User: The target is a lipocalin family protein from Bacteroidota: MKNIACCLFFCFLISCANPYDATLLLGKWKTDSWIENDSGKKFNNKMDFNFSDAEHYEIDYGSEKEKGKYWISNDFLHTIEEGKAEKKVKIISMSKDTFVFEMNRTGTLETVTLLKQ
The starting design is a 94-residue minibinder: SHLSQQDMEELLKLLEEILEDLKKMKDKSKKMKEIQQKIKEIIEKIKQGADPEEIKEEIRELFQMMKDYENEKGGWFPSDVNEKAYKIKKILQQ

Modelled complex:
Amino acid sequence: MKNIACCLFFCFLISCANPYDATLLLGKWKTDSWIENDSGKKFNNKMDFNFSDAEHYEIDYGSEKEKGKYWISNDFLHTIEEGKAEKKVKIISMSKDTFVFEMNRTGTLETVTLLKQ
Amino acid sequence: SHLSQQDMEELLKLLEEILEDLKKMKDKSKKMKEIQQKIKEIIEKIKQGADPEEIKEEIRELFQMMKDYENEKGGWFPSDVNEKAYKIKKILQQ
Repeated sequence: MKNIACCLFFCFLISCANPYDATLLLGKWKTDSWIENDSGKKFNNKMDFNFSDAEHYEIDYGSEKEKGKYWISNDFLHTIEEGKAEKKVKIISMSKDTFVFEMNRTGTLETVTLLKQ
Repeated sequence: SHLSQQDMEELLKLLEEILEDLKKMKDKSKKMKEIQQKIKEIIEKIKQGADPEEIKEEIRELFQMMKDYENEKGGWFPSDVNEKAYKIKKILQQ
């Protein structure tokens, strides 16, 4: 009886689990492409990430850097820069070598592809 | 794209909320102040009953200013601002 109850509880927790493994994010990621979805316009800017541990990130925009805390909830990557409001981006795909997300900038959807360094 | 009185009221509410969100940001640069001032001007025009087509054009100009700011800074606005901007674009596109 105890083993059956433990199995049911464990199955319930698994069904609520986040679909993305955040440990895949650890390390440095270089911007491969940054595209405005509707027009196909390509941006020449960079947004290089370093996920330095399970809680902290840095972004290098070239002209500026951003740092703070991150987490994954459902299919969103959330970031909160120190002393600022939360941002979130929709994870499109995430593997050991490729991270693709969609962000909303001023009402316009854009897709960023990052490659693991 | 036909803007009802209800649409204009919704635009006003969203613009006021964006203005308050931007005021909470720590960036006090000239460009941020220009964006906030543009929002205030649009809010006043709506309250004064300006032509909806003029309001659409003013909002397009505002959004270009905001996008230029994002591109220059290398980042983007907080999610609350961007979600409200998305709602505004949907209202203008109907």
Where do they meet?

Expert: The binder's third and fourth helices and their connecting loop lie against the target's stretch from M103 to T108 and the neighbouring E86, K87 and K88. Target W34, F43, N45, M47, Y61, S63 and E64 lie alongside. Every structure and binding outcome here is a computed prediction, and none is an experimental measurement.

User: Binder S79 hydrogen-bonds to the backbone of target E86 and K88. Would S79T make predicted binding worse or better?

Expert: Neither. Threonine keeps the bond to target K88 and rests against that residue, but loses the E86 bond, perhaps an even trade. The starting design remains the running best.

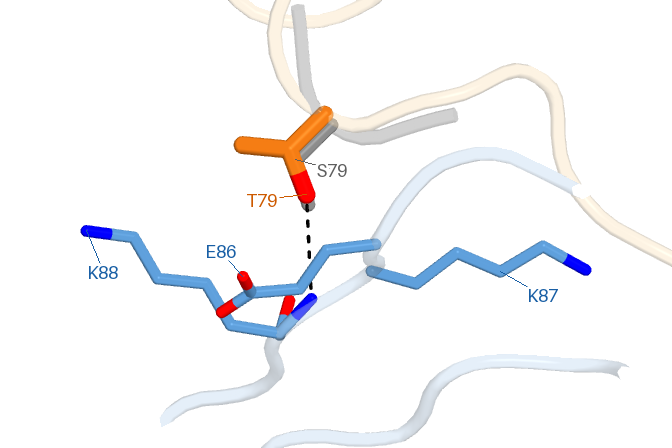
S79T beside target E86, K87 and K88, with the old side chain gray, the new one orange and target residues blue. In every panel, a dashed line is a polar contact in that particular model; the text goes by what most predictions agree on, which may be fewer bonds.

User: Binder N71 hydrogen-bonds to target R105 and, through its backbone, to N45. Does N71S weaken or strengthen the modelled grip?

Expert: It weakens it. Serine loses both bonds and only grazes target R105. Binder K67 also trades target R105 and E110 for T106 and T108, so the cost may not be purely local.

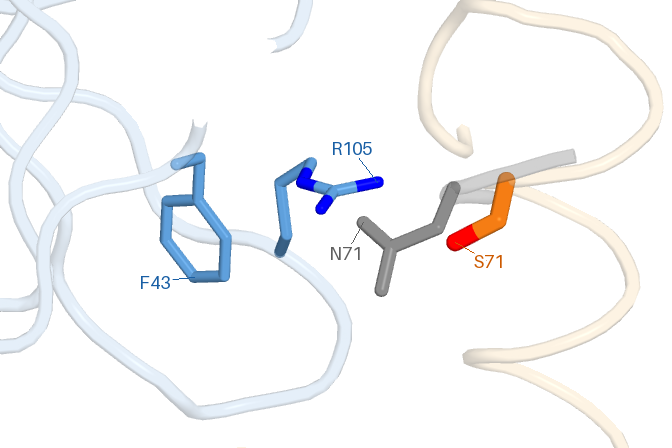
N71S with target F43 and R105.

User: Binder E83 forms a salt bridge with target K88. Is E83Q predicted to be beneficial, detrimental or neutral?

Expert: Detrimental. Glutamine only brushes target K88 and N104. It is similar in size but uncharged, which suggests that the charge is what counts.

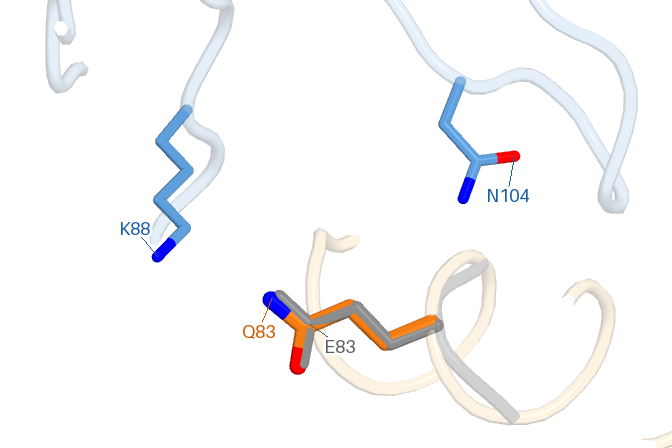
E83Q with target K88 and N104.

User: Binder E70 lies against target R105 and hydrogen-bonds to T106. What's the computed outcome of E70Q?

Expert: A reduction in binding. The bond to target T106 survives, but positions 70 and 67 both lose their packing on R105, and binder W76 loses a backbone bond to target K87. The negative charge probably helps hold the arginine in place.

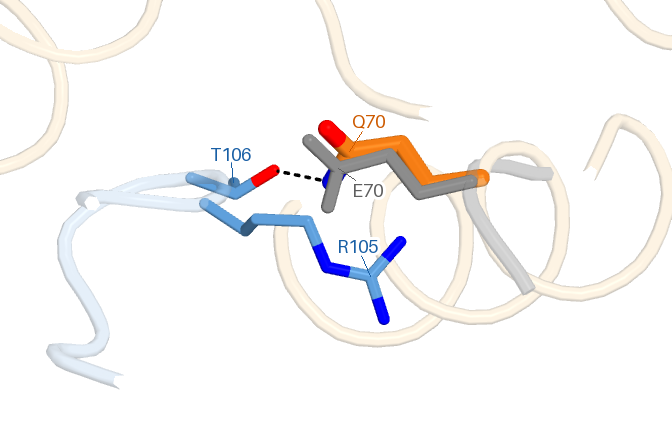
E70Q with target R105 and T106.

User: Back at binder N71, with its bonds to target N45 and R105, would N71G be a predicted upgrade?

Expert: No, more of a wash. Glycine loses both bonds, and binder K67 and E70 lose contacts too. The pose shifts, however, bringing binder E72 to target S63 and binder K73 to target Y61 and E66, which may compensate.

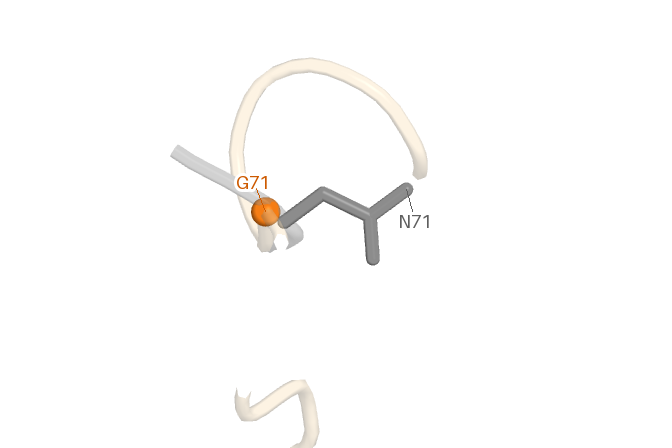
N71G, with the old binder laid onto the new pose and no target residue close enough to draw.

User: Binder E72 only grazes target S63. How does E72M affect modelled recognition?

Expert: It looks essentially the same. Methionine makes no lasting contact with the target, and the glutamate seems to offer little to lose.

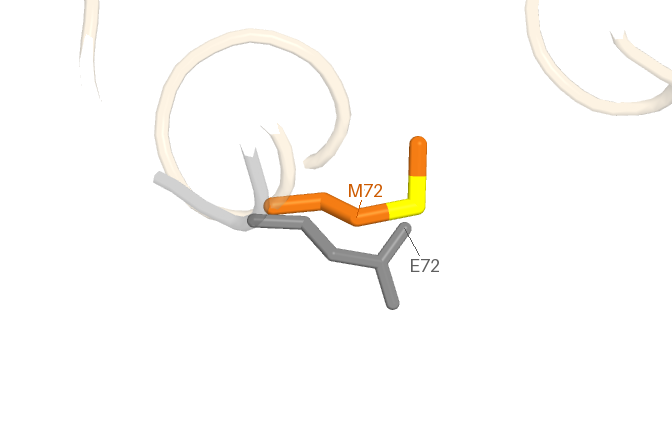
E72M, with no target residue close enough to draw.

User: Binder M66 rests against target T106. Would M66V make predicted binding worse or better?

Expert: Far worse. The mutant cannot be placed on the target with any confidence, so there are no new contacts to read. Valine is shorter, branched near the backbone and less suited to helices, so it may fail to reach T106 or may unsettle the third helix.

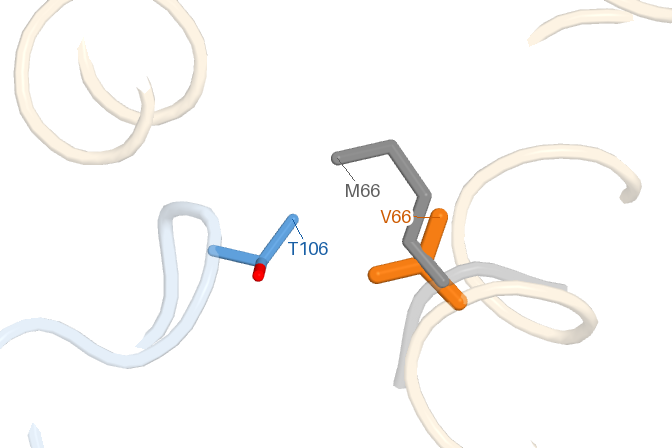
M66V with target T106.

User: Binder A85 also sits against target T106. Does A85T weaken or strengthen the computed grip?

Expert: It weakens it, although threonine keeps that contact and adds a hydrogen bond to the backbone of target G107. The contacts alone don't explain this. Possibly the space is too tight for more than a methyl group.

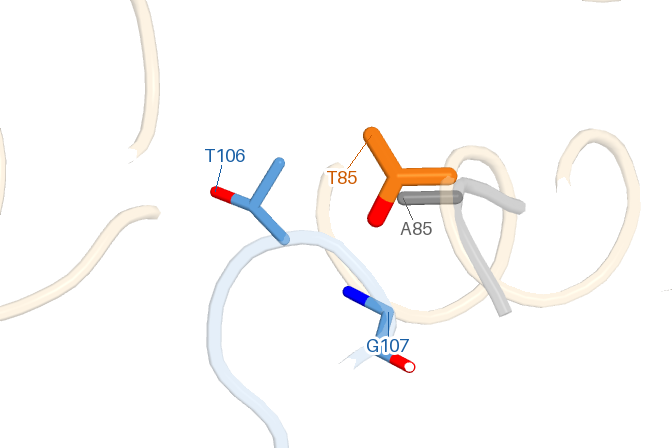
A85T with target T106 and G107.

User: Binder K73 makes a salt bridge with target E64. Which label fits the prediction for K73H: beneficial, detrimental or neutral?

Expert: Neutral. Histidine loses the bridge and only skims target Y61 and E64. This charge pair seems dispensable, unlike the one between binder E83 and target K88.

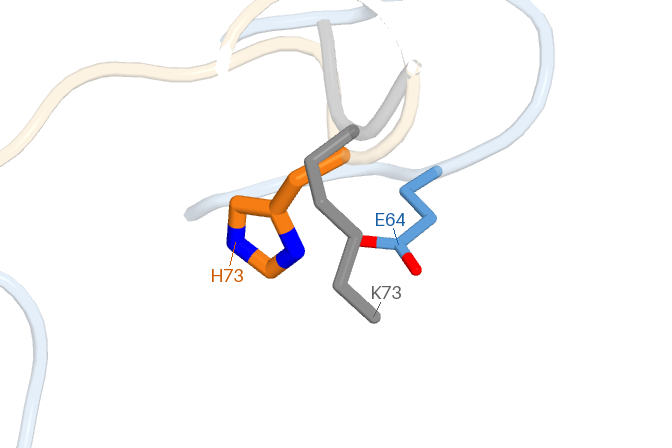
K73H with target E64.

User: Binder K89 lies over target G107 and hydrogen-bonds to T108. What's the predicted outcome of K89F?

Expert: A reduction. Phenylalanine hardly reaches target G107, and its ring cannot donate the hydrogen bond. Binder K67 picks up a bond to target T108, apparently without making up the loss. A flexible side chain with a polar tip probably suits this spot better.

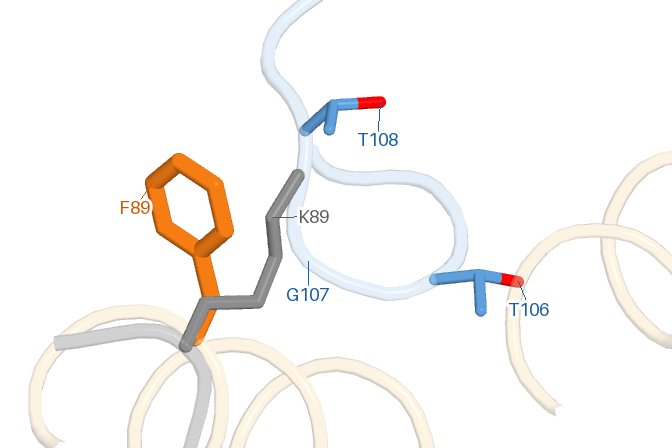
K89F with target T106, G107 and T108.

User: Binder K26, in a loop, makes only a glancing contact with target G83. Suppose K26G is swapped in. Is that an upgrade in the predictions?

Expert: Yes, an upgrade, and this mutant becomes the running best. Glycine has no steady contact with the target, so the interface doesn't explain the gain. Its backbone freedom might ease the binder's loop, but that is a guess.

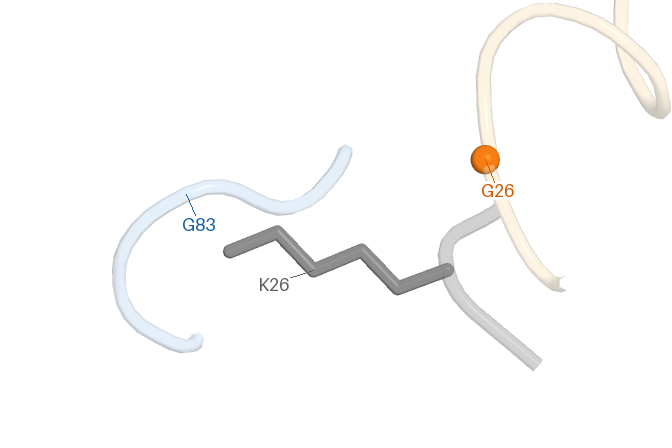
K26G with target G83.

User: With K26G carried forward, binder A85 still sits against target T106. What does A85E do to predicted recognition?

Expert: Recognition suffers badly, and no reliable bound arrangement emerges. Glutamate probably forces bulk and charge against the target's T106 and G107 loop. Together with A85T, this suggests that the position needs to stay small.

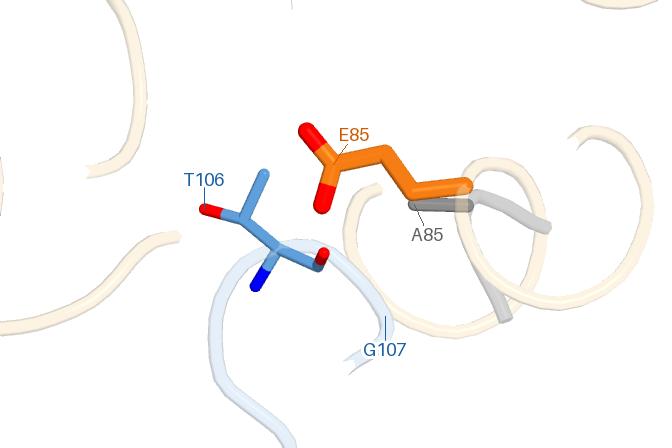
A85E with target T106 and G107.

User: Binder G74, in the loop after the third helix, lightly touches target W34, M47 and Y61. Would G74N make modelled binding worse or better?

Expert: Worse. Asparagine lies against target Y61, bonds to it through the backbone and hydrogen-bonds to S63, so the added contacts don't account for the result. The loop may need a shape that glycine adopts more easily.

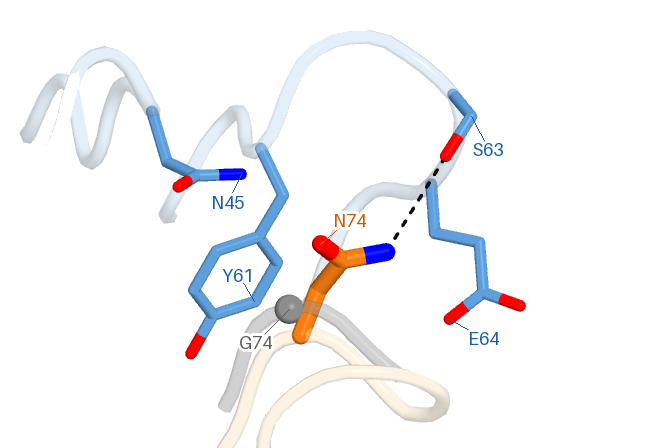
G74N with target N45, Y61, S63 and E64.

User: In the running best, binder K67 forms a salt bridge with target E110 and leans on R105, despite their like charges. Does K67E weaken or strengthen the predicted grip?

Expert: It weakens it. Glutamate makes no bridge to target R105 and only brushes T106 and T108, though binder K89 gains a bond to the T106 backbone. Target E36 and E110 are nearby and probably repel an added negative charge.

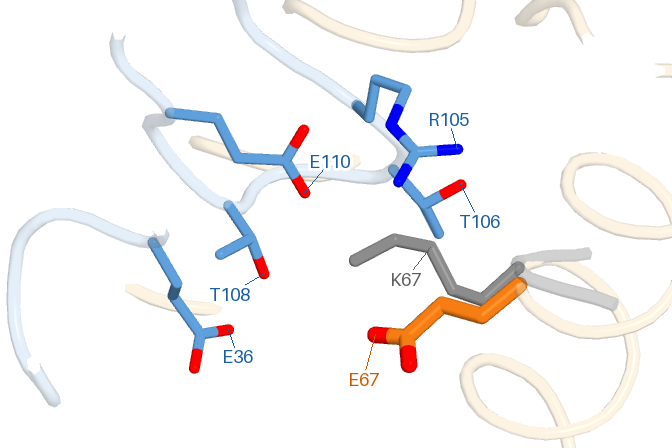
K67E with target E36, R105, T106, T108 and E110.

User: Binder E70 still rests on target R105 and bonds to T106. Is E70S expected to be beneficial, detrimental or neutral?

Expert: Detrimental. Serine hydrogen-bonds to target R105 but gives up the packing and the T106 bond. With E70Q, this suggests that the position needs both glutamate's reach and its charge.

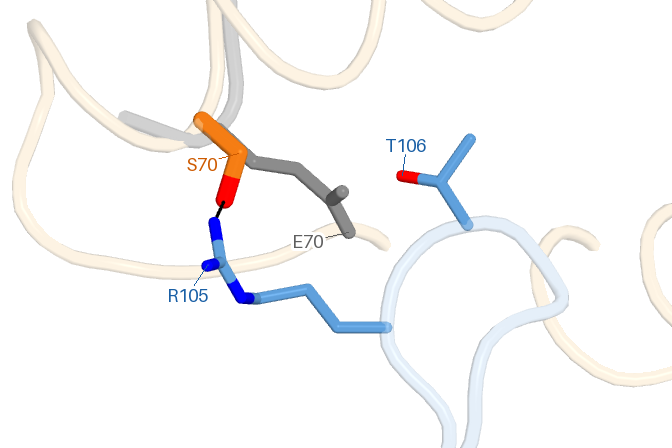
E70S with target R105 and T106.

User: Binder N82 nestles against target N104 and R105 and hydrogen-bonds to N104 and T106, including their backbones. What's the computed outcome of N82Y?

Expert: A large reduction, leaving no trustworthy placement on the target. Asparagine's compact amide can both donate and accept hydrogen bonds. A tyrosine ring probably cannot fit there or reproduce that network.

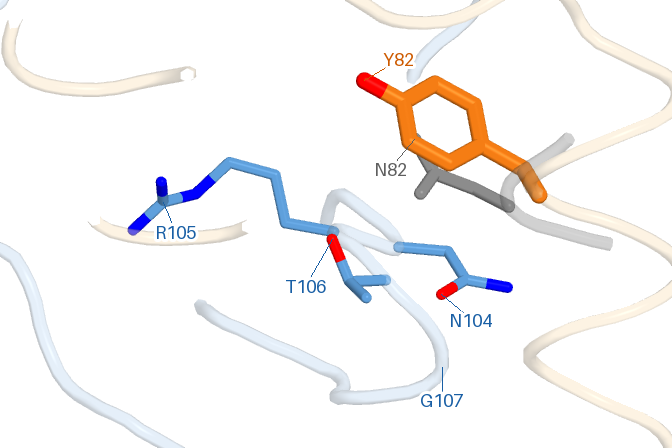
N82Y with target N104, R105, T106 and G107.

User: In the running best, binder N71 hydrogen-bonds to target R105. Would N71Q be a predicted upgrade?

Expert: No, about level. Glutamine only skims target N45 and R105, while binder K67 moves from target R105 and E110 to T106 and T108. Like N71G, this suggests that the asparagine's bond is replaceable, though the contacts don't show why serine fares worse with a similar rearrangement.

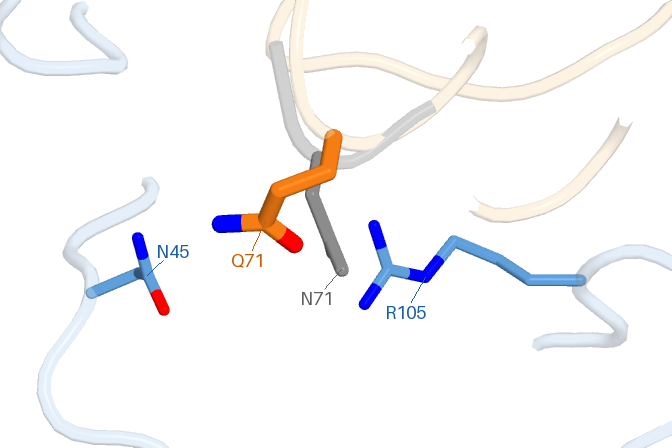
N71Q with target N45 and R105.

User: Starting again from binder N71 and its bond to target R105, how does N71F affect modelled recognition?

Expert: Recognition improves, and N71F joins K26G in the running best. The ring settles against target W34, F43, N45 and R105. Binder K67 loses its bridge to target E110 but gains contacts with R105, T106 and T108. Since K67 also shifts toward T106 and T108 with serine and glutamine, the likelier cause is the ring filling an aromatic patch that the other residues leave open.

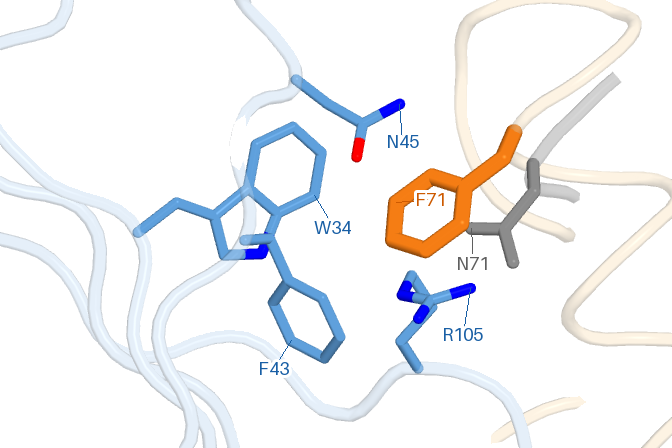
N71F with target W34, F43, N45 and R105.

User: Binder W76, in the connecting loop, lies against target M47, I59, Y61, K87, V89, M103 and R105, with a backbone bond to K87. Would W76P make predicted binding worse or better?

Expert: Better, and the change is kept. Proline retains only the backbone bond to target K87 and the contact with M103. Binder E70 gains a bond to the target's T106 backbone, S79 swaps its bond to the K88 backbone for another to E86, and K67 no longer packs against R105. The lost packing makes the gain hard to explain from contacts, but proline may stiffen the loop in a shape that seats both helices well.

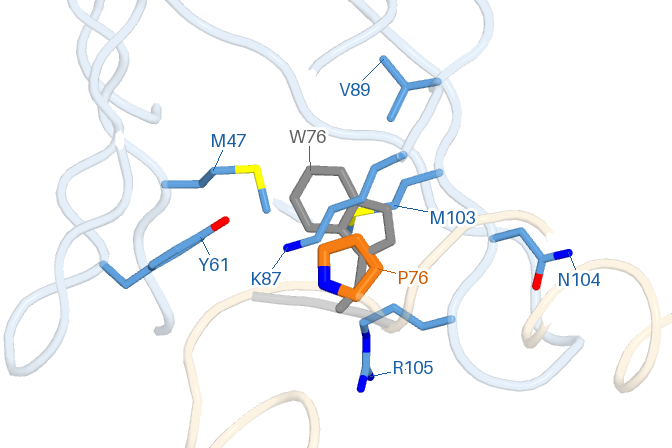
W76P with target M47, Y61, K87, V89, M103, N104 and R105.

User: Which design is the best overall?

Expert: K26G+N71F+W76P, which has a confidently modelled interface and is predicted to bind far better than the start: SHLSQQDMEELLKLLEEILEDLKKMGDKSKKMKEIQQKIKEIIEKIKQGADPEEIKEEIRELFQMMKDYEFEKGGPFPSDVNEKAYKIKKILQQ

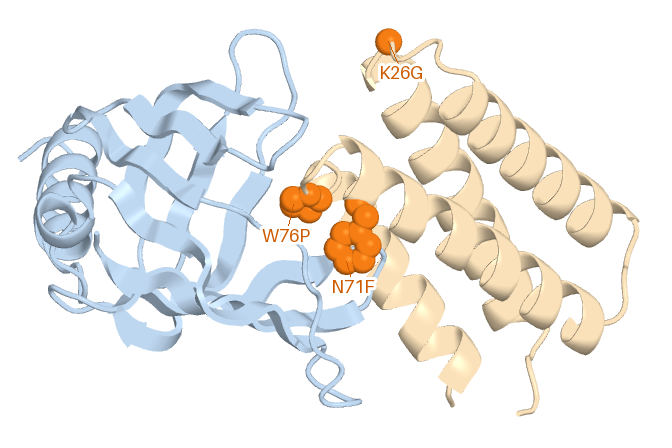
The final complex, with the target pale blue, the binder pale orange and the side chains that differ from the start as orange spheres.

User: What does this target want from a binder?

Expert: The predictions favor a close fit around target N104 to T108. Binder M66 and a small A85 sit against target T106, and the amide of binder N82 bonds to the target's backbone. The largest predicted losses come from shortening the first or enlarging the other two. Binder F63 and Y86 also pack on this stretch, though neither is tested.

Around that core, the predictions favor glutamate at binder 70 for target R105 and T106, glutamate at 83 for target K88, and lysines at 67 and 89 reaching target T108. They favor an aromatic ring at binder 71 against target W34 and F43. In the binder's loops, they prefer proline at 76 and glycine at 26 and 74, for reasons the contacts leave open. Binder 72, 73 and 79 tolerate the one change tried at each.

The predictions argue against removing the charge at binder 70 or 83, reversing it at 67, or putting phenylalanine at 89. They also caution against judging a change by its contacts alone, since A85T and G74N add hydrogen bonds yet lower predicted binding, while W76P gives up packing and raises it.